Designing a minibinder against ribosomal protein uS19c

The target is small ribosomal subunit protein uS19c from Crucihimalaya wallichii.

Target sequence: MTRSLKKNPFVAKHLLRKIEKLNTKAEKEIIITWSRASTIIPTMIGHTIAIHNGREHLPVYIIDLMVGHKLGEFSPTINFRGHAKNDNRSRR

Starting binder sequence: DEEEERRELIDDMKDFYDWAREHLGDDSEALRELLAFIEEVENNDDYSPVDIQKKFDELADEIFEEIQ

This is the structural model for those sequences.
Amino acid sequence: MTRSLKKNPFVAKHLLRKIEKLNTKAEKEIIITWSRASTIIPTMIGHTIAIHNGREHLPVYIIDLMVGHKLGEFSPTINFRGHAKNDNRSRR
Amino acid sequence: DEEEERRELIDDMKDFYDWAREHLGDDSEALRELLAFIEEVENNDDYSPVDIQKKFDELADEIFEEIQ
């Protein structure tokens, strides 16, 4: 049973093909992708996926707890992002 | 290669558009903006992969929120 996985999650086709190809060969190699919107699915567990964050591809090892989350959640962008709250002690 | 990265992002946006339309139908402004951006990127080589990714991330976030 897959946790938090919705019916028909989004997975980019090129990413799915890469994963299925590696699973068929029983190989583990780093998969490079820009597809931050793709959902982590069970066939990805045990692979390392390098996800672009705006500057570089950050490698992320996929574990069971990540299924149902988007790849981009684990490769935070380096863009400026406004804050809803800001205080003077951001550093200490 | 930058051209291959641009192509990957364009394909991702098209896949995402098709997926999102099944959830939102044709009345979503965010979905129309995504389609317009896809067409703009296809017709304009001035967009770098980084520029495309930034805009796609923003549009995808809006669309995911609308679905939820």
């Amino acid at each position: 049973m897959t946790r938090s996985l919705k019916k028909n999650p989004f997975v980019a086709k090129h990413l799915l093909r890469k994963i299925e190809k590696l699973n068929t060969k029983a190989e583990k190699e780093i998969i490079i992708t820009w597809s931050r919107a793709s959902t982590i699915i069970p066939t990805m567990i045990g692979h390392t996926i390098a996800i672009h964050n705006g500057r570089e591809h950050l490698p992320v090892y996929i574990i069971d707890l990540m299924v149902g989350h988007k790849l981009g959640e684990f490769s935070p962008t380096i863009n400026f992002r406004g804050h809803a709250k800001n205080d003077n002690r951001s550093r200490r | 290669d930058e051209e291959e990265e641009r192509r990957e992002l364009i394909d991702d946006m098209k896949d995402f558009y098709d997926w999102a339309r099944e959830h939102l139908g044709d009345d979503s402004e965010a979905l129309r903006e995504l389609l317009a951006f896809i067409e703009e990127v296809e017709n304009n080589d001035d967009y770098s992969p980084v520029d495309i990714q930034k805009k796609f991330d923003e549009l995808a976030d809006e669309i995911f929120e609308e679905i939820q």

All structures and binding outcomes here are computed predictions, not measurements.

1. The first candidate puts p.Pro49Phe and p.Gln53His into the starting binder, our initial template. Pro49 rests on target Trp34, while Gln53 touches target Trp34 and Arg36 and hydrogen-bonds to His52. Adding these mutations should make binding little different, so the template stays. Phe49 shifts to target His52 and Gly54, and His53 keeps a bond to target His52. Both leave the tryptophan, so gains and losses may cancel.

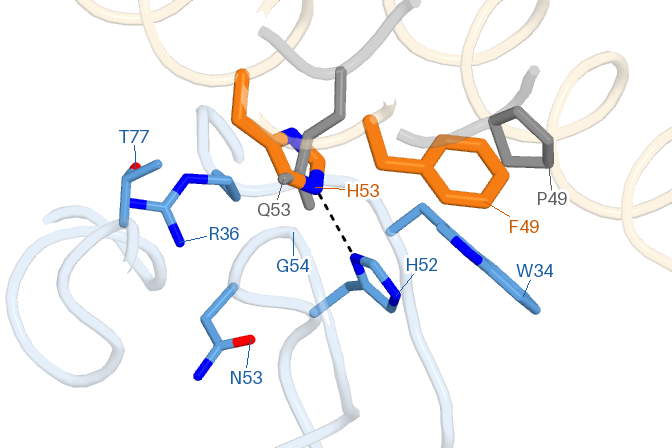
Binder mutations p.Gln53His and p.Pro49Phe, old side chains gray and new ones orange, with target residues including Trp34, Arg36 and His52 in blue. Dashes in these pictures mark polar contacts in a single prediction; a bond that most other predictions lack is treated as absent in the text.

2. Next come p.Asp15Arg and p.Pro49Ile. Binder Asp15 touches target Phe10 and forms a salt bridge with Lys13; binder Pro49 meets target Trp34. The pair is expected to lower affinity sharply and is dropped. No reliable bound arrangement emerges. Arginine might repel the target lysine, but its effect cannot be separated from the isoleucine's.

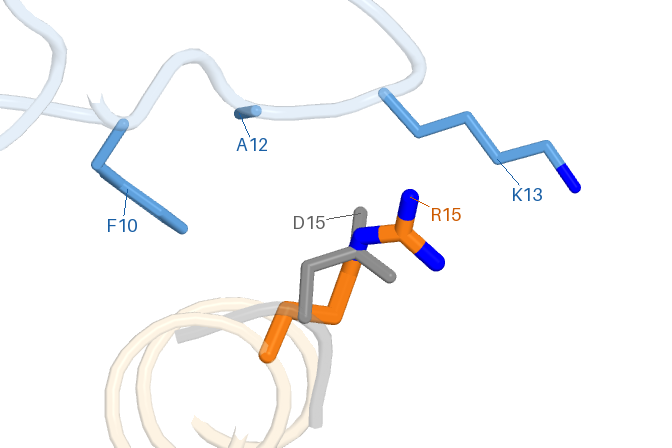
Mutation p.Asp15Arg with target Phe10, Ala12 and Lys13.

3. This candidate carries p.Trp19Tyr and p.Lys54His. Binder Trp19 lies against target Pro9 and Phe10 and bonds to the Asn8 backbone; binder Lys54 only grazes target Asn79. As modeled, the pair appears to impair binding and is not kept. Tyr19 preserves the tryptophan's contacts, and His54 bonds to the target's Ile78 backbone. Contacts rearrange around target Lys13 and His14, but nothing clearly explains the decline.

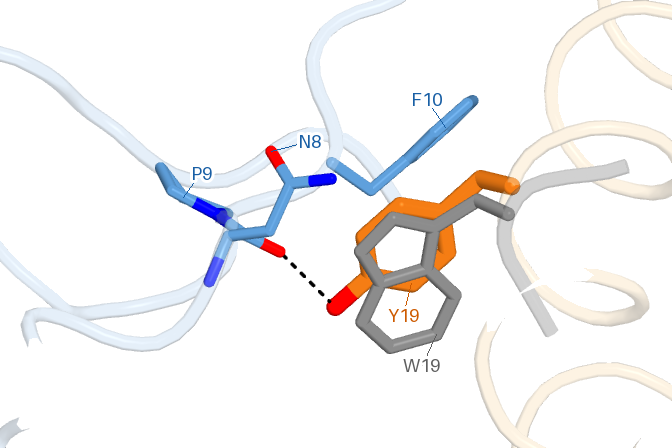
Mutation p.Trp19Tyr with target Asn8, Pro9 and Phe10.

4. Here p.Trp19Gln joins p.Val50His and p.Gln53Asp. Binder Trp19 covers target Pro9 and Phe10, binder Val50 brushes target Trp34, His52 and Gly54, and binder Gln53 leans on target Trp34 and Arg36. Adding these mutations should make binding much weaker, so the template stands. The binder cannot be placed with confidence. Loss of the aromatic ring at 19 is one plausible contributor.

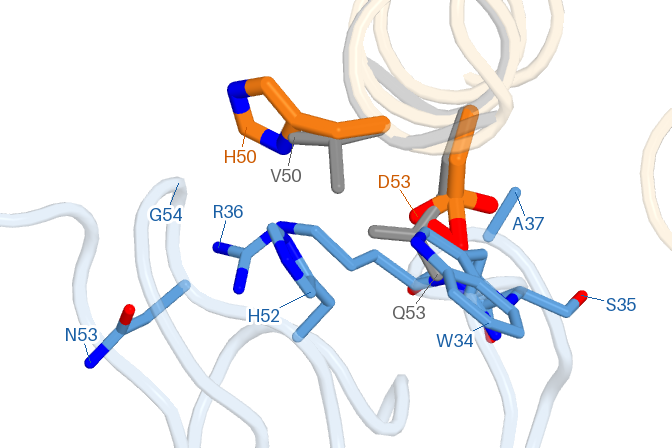
Mutations p.Gln53Asp and p.Val50His with target Trp34, Arg36 and His52, the old binder superimposed on the new pose.

5. Mutations p.Glu5Tyr and p.Asp15Leu both fall in helix 1, where Glu5 touches target Trp34 and Asp15 engages target Phe10 and Lys13. Together they are expected to lower affinity, and neither is kept. Tyr5 reaches target His52, but Leu15 gives up the salt bridge and backbone bond to target Lys13. Binder Leu9 and Pro49 also leave target Trp34, so the losses may outweigh the tyrosine's added reach.

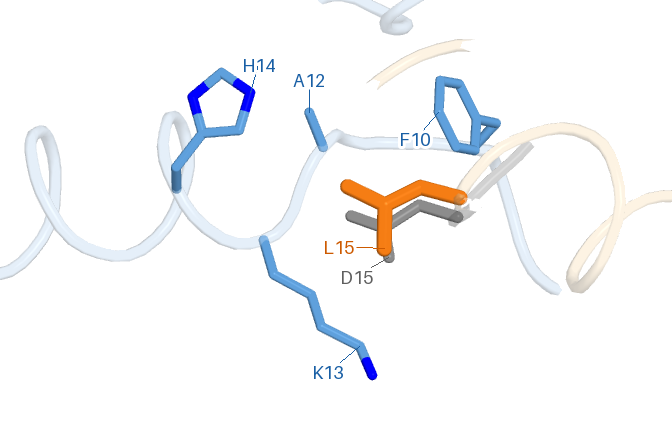
Mutation p.Asp15Leu beside target Phe10, Ala12, Lys13 and His14.

6. Now take p.Trp19Leu with p.Asp57Gln. Binder Trp19 sits along target Asn8 to Phe10, and binder Asp57 pairs with the charge of target Arg36. The modeled combination appears to impair binding severely and is set aside. There is no trustworthy pose to inspect, though removing a ring at one patch and a charge at another could weaken both.

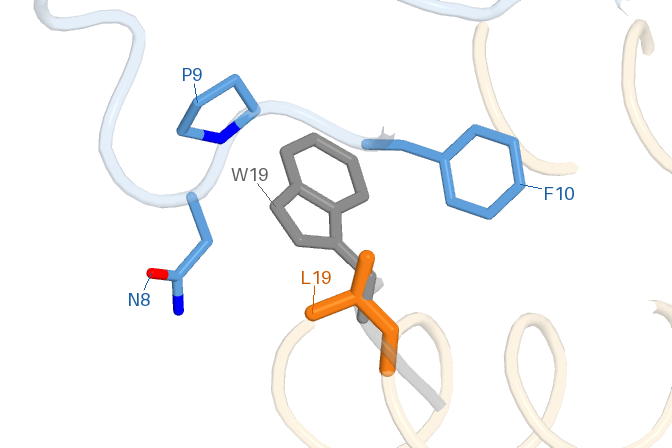
Mutation p.Trp19Leu near target Asn8, Pro9 and Phe10.

7. This candidate combines p.Glu5Asp, p.Phe16Leu and p.Trp19Tyr along helix 1. Glu5 touches target Trp34, Phe16 meets target Phe10 and Ala37, and Trp19 covers target Asn8 to Phe10. Adding these mutations should make binding much tighter, and all three enter the template. Asp5 gains a hydrogen bond to target Trp34, Leu16 retains target Phe10, and Tyr19 adds packing on target Asn8. In helix 3, Gln53 now bonds to the target's Trp34 backbone and Phe64 reaches target Phe10. Smaller side chains may let both helices seat better, though no single mutation can be credited.

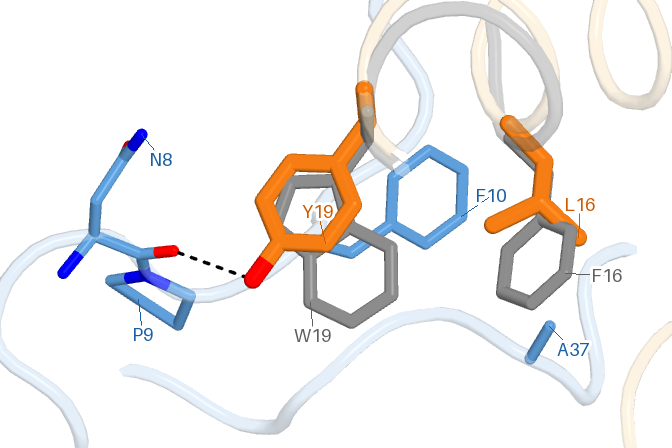
Mutations p.Trp19Tyr and p.Phe16Leu with target Asn8, Pro9, Phe10 and Ala37.

8. Mutations p.Asp5Met and p.Pro49Val replace residues that lie against target Trp34, the aspartate also hydrogen-bonding to it. They are expected to lower affinity greatly and are dropped. Both new side chains still touch the tryptophan, but the bond is gone, and binder Glu8 loses its hold on target Thr33 and Trp34. Nonpolar contact alone seems a poor substitute for that polar network.

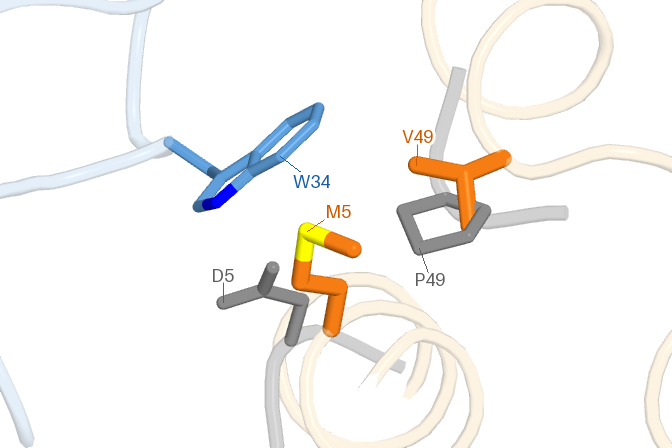
Mutations p.Asp5Met and p.Pro49Val around target Trp34.

9. Here p.Gln53His is tried alone. Binder Gln53 lies against target Trp34 and Arg36, bonding to the Trp34 backbone and to the backbone and side chain of His52. The modeled histidine appears to impair binding, so glutamine stays. His53 still touches target His52 but no longer bonds to it, and binder Glu8 loses target Thr33. A rigid ring may fit this template less easily than a flexible chain, although it was tolerated alongside Phe49 in candidate 1.

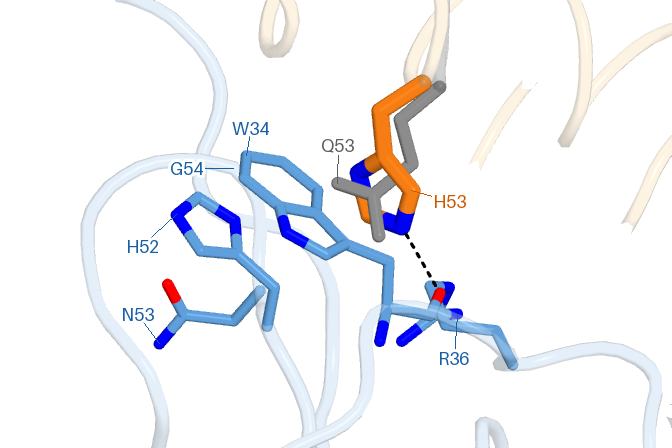
Mutation p.Gln53His among target Trp34, Arg36 and His52.

10. The next pair, p.Pro49Lys and p.Val50Thr, changes helix 3 neighbors that both rest on target Trp34. Adding them should make binding far weaker, leaving the template as it is. Lys49 keeps that contact, while Thr50 bonds to the target's Gly54 backbone instead. Binder Glu8 trades target Thr33 and Trp34 for a salt bridge with Lys18, suggesting an unfavorable shift in how the binder sits.

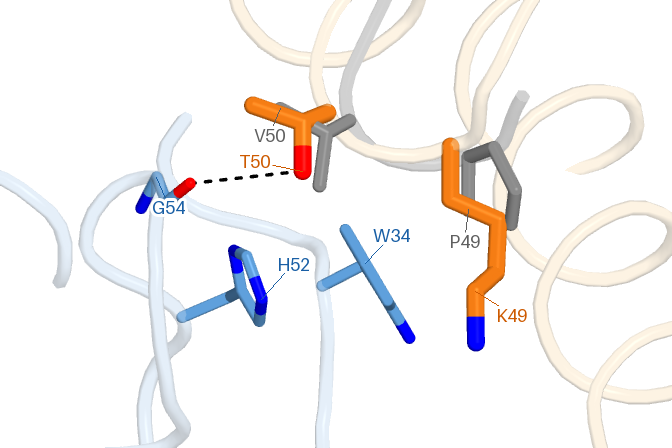
Mutations p.Val50Thr and p.Pro49Lys with target Trp34, His52 and Gly54.

11. Consider p.Asp5Ile with p.Leu16Lys. Binder Asp5 bonds to target Trp34, and binder Leu16 presses against target Phe10. These mutations are expected to lower affinity steeply and are not retained. The complex is too uncertain to read contacts from. Isoleucine cannot make the aspartate's hydrogen bond, and lysine would put charge against a nonpolar ring; either could contribute.

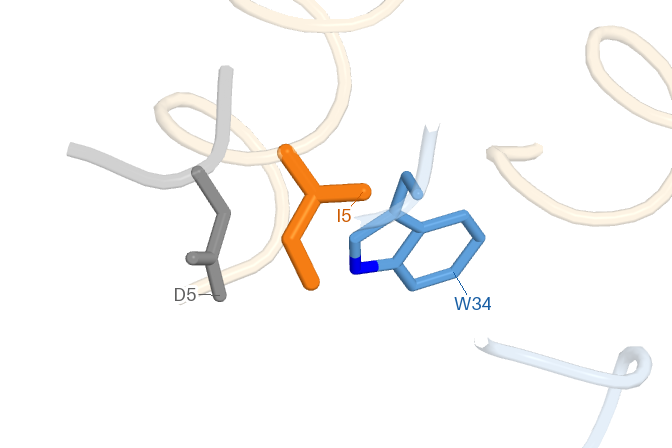
Mutation p.Asp5Ile beside target Trp34.

12. This candidate has p.Pro49Trp and p.Gln53Lys, where the proline touches target Trp34 and the glutamine engages target Trp34, Arg36 and His52. What is modeled appears to impair binding heavily, and the template is unchanged. Both new residues contact target Trp34 and His52, but Lys53 loses the glutamine's hydrogen bonds and brings positive charge near target Arg36. Repulsion probably contributes, as may binder Glu8 leaving target Thr33 and Trp34.

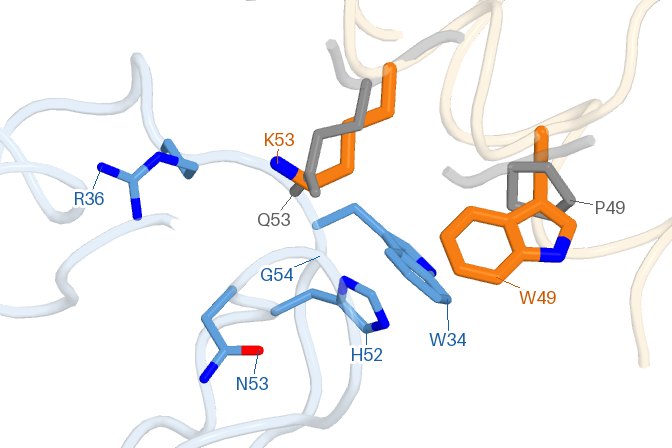
Mutations p.Gln53Lys and p.Pro49Trp with target Trp34, Arg36 and His52.

13. Next are p.Val50Ser and p.Phe64Tyr in helix 3. Val50 touches target Trp34, and Phe64 lies against target Phe10 and Lys70. Adding the pair should probably make binding weaker, though this is less certain, and it is not kept. Ser50 and Tyr64 bond to the target backbone at Gly54 and Ala37, respectively. Those bonds may not repay the lost packing on target Trp34 and Phe10.

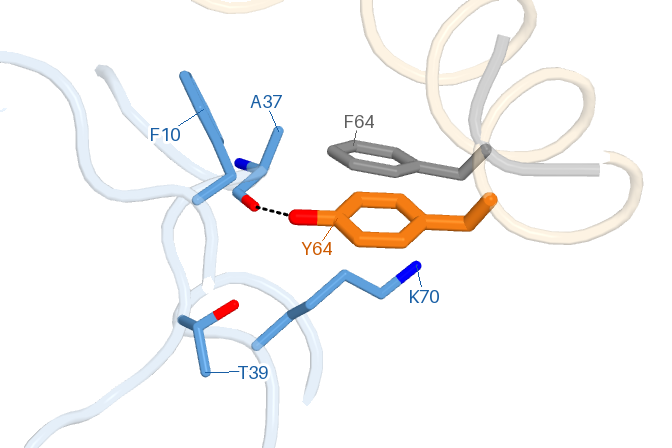
Mutation p.Phe64Tyr with target Phe10, Ala37, Thr39 and Lys70.

14. Here the mutations are p.Glu8Gln, p.Glu22Pro and p.Glu39Arg. Binder Glu8 touches target His14 and Trp34 and bonds to Thr33 and the Trp34 backbone. Binder Glu22 skims target Asn8, and Glu39, in helix 2, has no lasting target contact. The set is expected to leave affinity about intact and is not adopted. Gln8 reproduces the glutamate's contacts, while Pro22 and Arg39 make no stable ones. Position 8 seems to need hydrogen bonding more than charge.

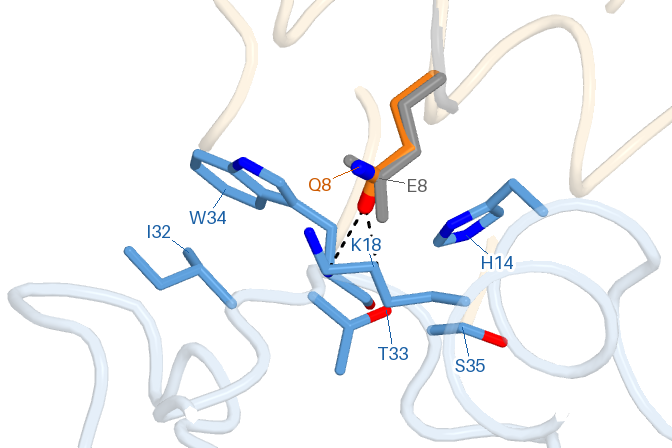
Mutation p.Glu8Gln near target His14, Thr33 and Trp34.

15. This candidate brings together p.Asp15Gln, p.Pro49Ile and p.Gln53Tyr. Asp15 contacts target Phe10 and Lys13, Pro49 target Trp34, and Gln53 target Trp34, Arg36 and His52. As modeled, the trio appears to impair binding badly and is discarded. Ile49 keeps its contact, and Gln15 and Tyr53 actually reach further across the target. However, binder Asp5 and Glu8 lose their hydrogen bonds around target Thr33 and Trp34, which may matter more than the added packing.

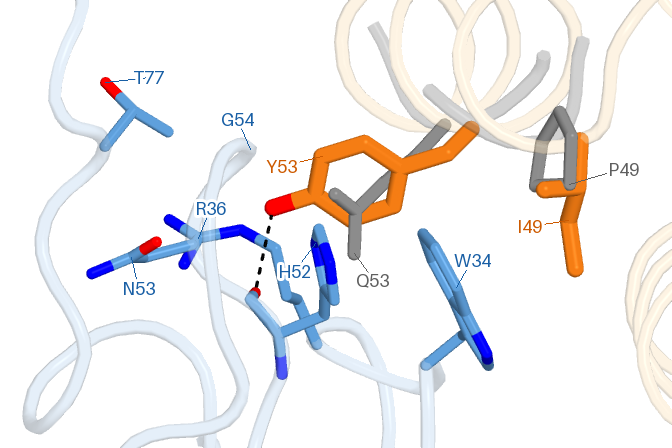
Mutations p.Gln53Tyr and p.Pro49Ile with target Trp34, Arg36, His52 and Gly54.

16. Now p.Glu8Ser accompanies p.Tyr19Leu. Binder Glu8 bonds to target Thr33 and Trp34, and binder Tyr19 lies along target Asn8 to Phe10. Adding these mutations should make binding much weaker, so neither goes forward. No dependable pose results. Serine may be too short for the glutamate's bonds, and leucine lacks both the tyrosine's ring and its hydroxyl.

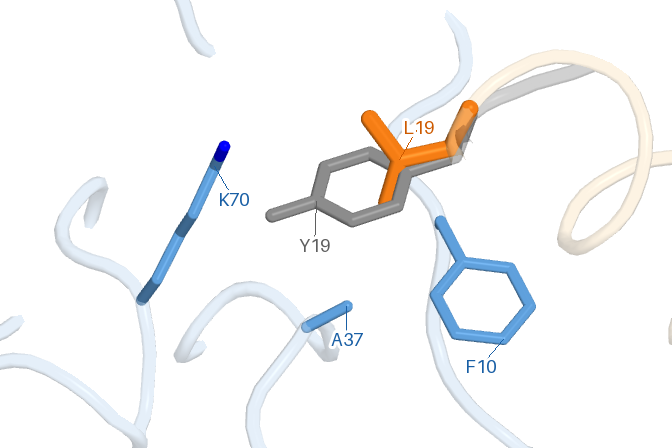
Mutation p.Tyr19Leu with target Phe10, Ala37 and Lys70, the old binder overlaid on the new pose.

17. Mutation p.Asp26Glu changes a binder loop residue with no persistent target contact. It is expected to leave affinity essentially intact, and the template keeps aspartate. Glu26 does not engage the target either, which likely explains why the longer side chain matters so little.

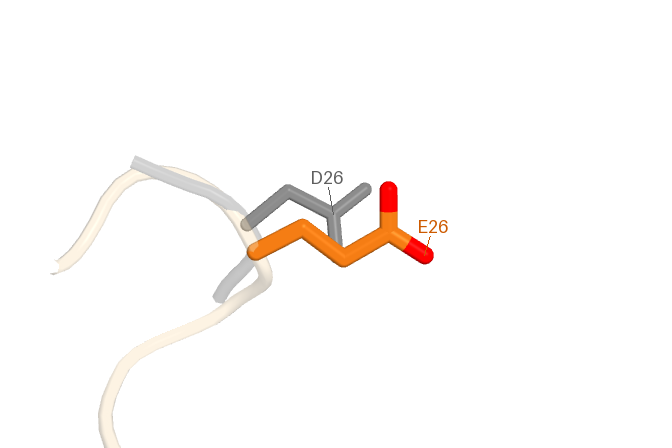
Mutation p.Asp26Glu, with no target residue near enough to draw.

18. This candidate pairs p.Phe56Tyr with p.Asp57Glu in helix 3. Phe56 makes no consistent target contact, while Asp57 forms a salt bridge with target Arg36. The modeled pair appears to enhance binding, and both join the template. Glu57 keeps the bridge and also packs against the arginine, Tyr56 grazes target Phe10 and Ala37, and binder Asp12 gains a hydrogen bond to target Ser35. The longer acid may suit the arginine better, but the mutations are not tested separately.

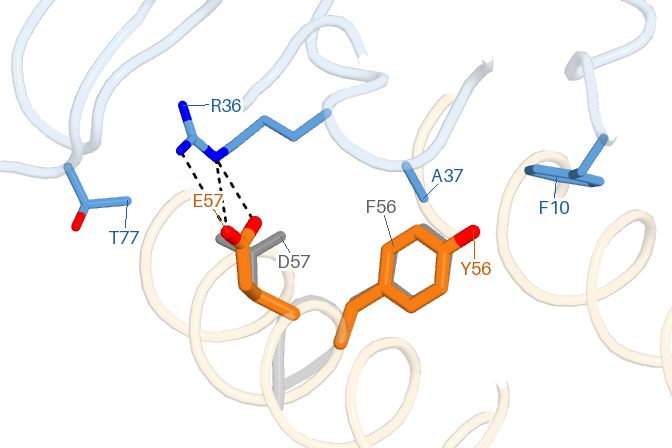
Mutations p.Asp57Glu and p.Phe56Tyr with target Phe10, Arg36, Ala37 and Thr77.

19. Mutation p.Gln53Met replaces a glutamine that touches target Trp34 and Arg36 and bonds to the target backbone at Trp34 and His52. Adding it should make binding slightly tighter, and it is carried forward. Met53 gives up those bonds but nestles against target Trp34, Arg36, His52 and Gly54. A flexible, uncharged chain apparently fills this space well enough to offset them.

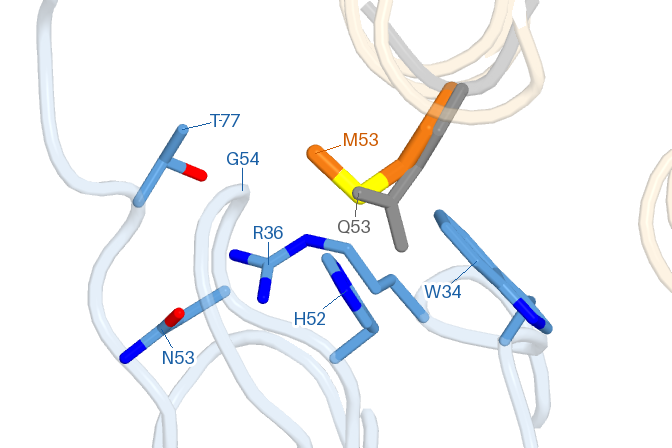
Mutation p.Gln53Met among target Trp34, Arg36, His52 and Gly54.

The best design overall is candidate 19, predicted to bind far better than the starting binder, with a confidently modeled interface. It carries p.Glu5Asp, p.Phe16Leu, p.Trp19Tyr, p.Gln53Met, p.Phe56Tyr and p.Asp57Glu.

Final binder sequence: DEEEDRRELIDDMKDLYDYAREHLGDDSEALRELLAFIEEVENNDDYSPVDIMKKYEELADEIFEEIQ

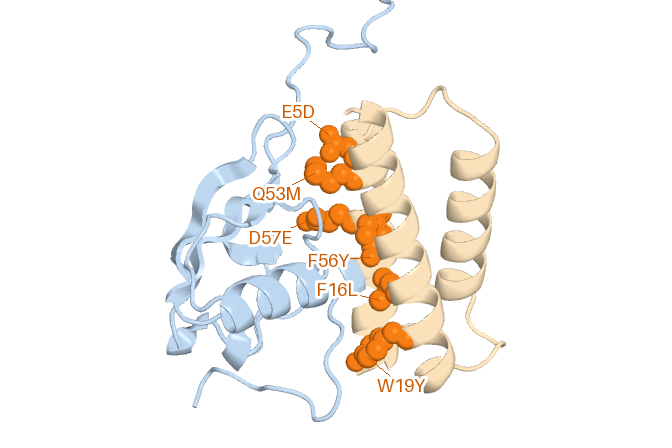
The whole final complex, target pale blue and binder pale orange, with side chains that differ from the start as orange spheres.

The predictions favor a binder that surrounds target Trp34 with both hydrogen bonds and nonpolar packing. On the binder, that means a short acid at 5, glutamate or glutamine at 8, and Leu9, Pro49 and Val50 against the tryptophan, with Asp12 bonding to neighboring target Ser35. Binder position 53 does best with a flexible, neutral chain, methionine slightly ahead of glutamine. Target Arg36 calls for an acid at binder 57, preferably glutamate together with Tyr56.

Around target Phe10, the predictions favor leucine at binder 16, phenylalanine at 64, and at 19 an aromatic residue able to bond to the target's Asn8 backbone, with binder Asp15 facing target Lys13. They argue against nonaromatic residues at binder 19, positive charge at 15, 16 or 53, nonpolar residues at 5, and most replacements of Pro49, though these warnings all come from combined mutations. Extra contacts are no guarantee either: every candidate seen to lose the bond between binder Glu8 and target Thr33 is predicted to bind more weakly.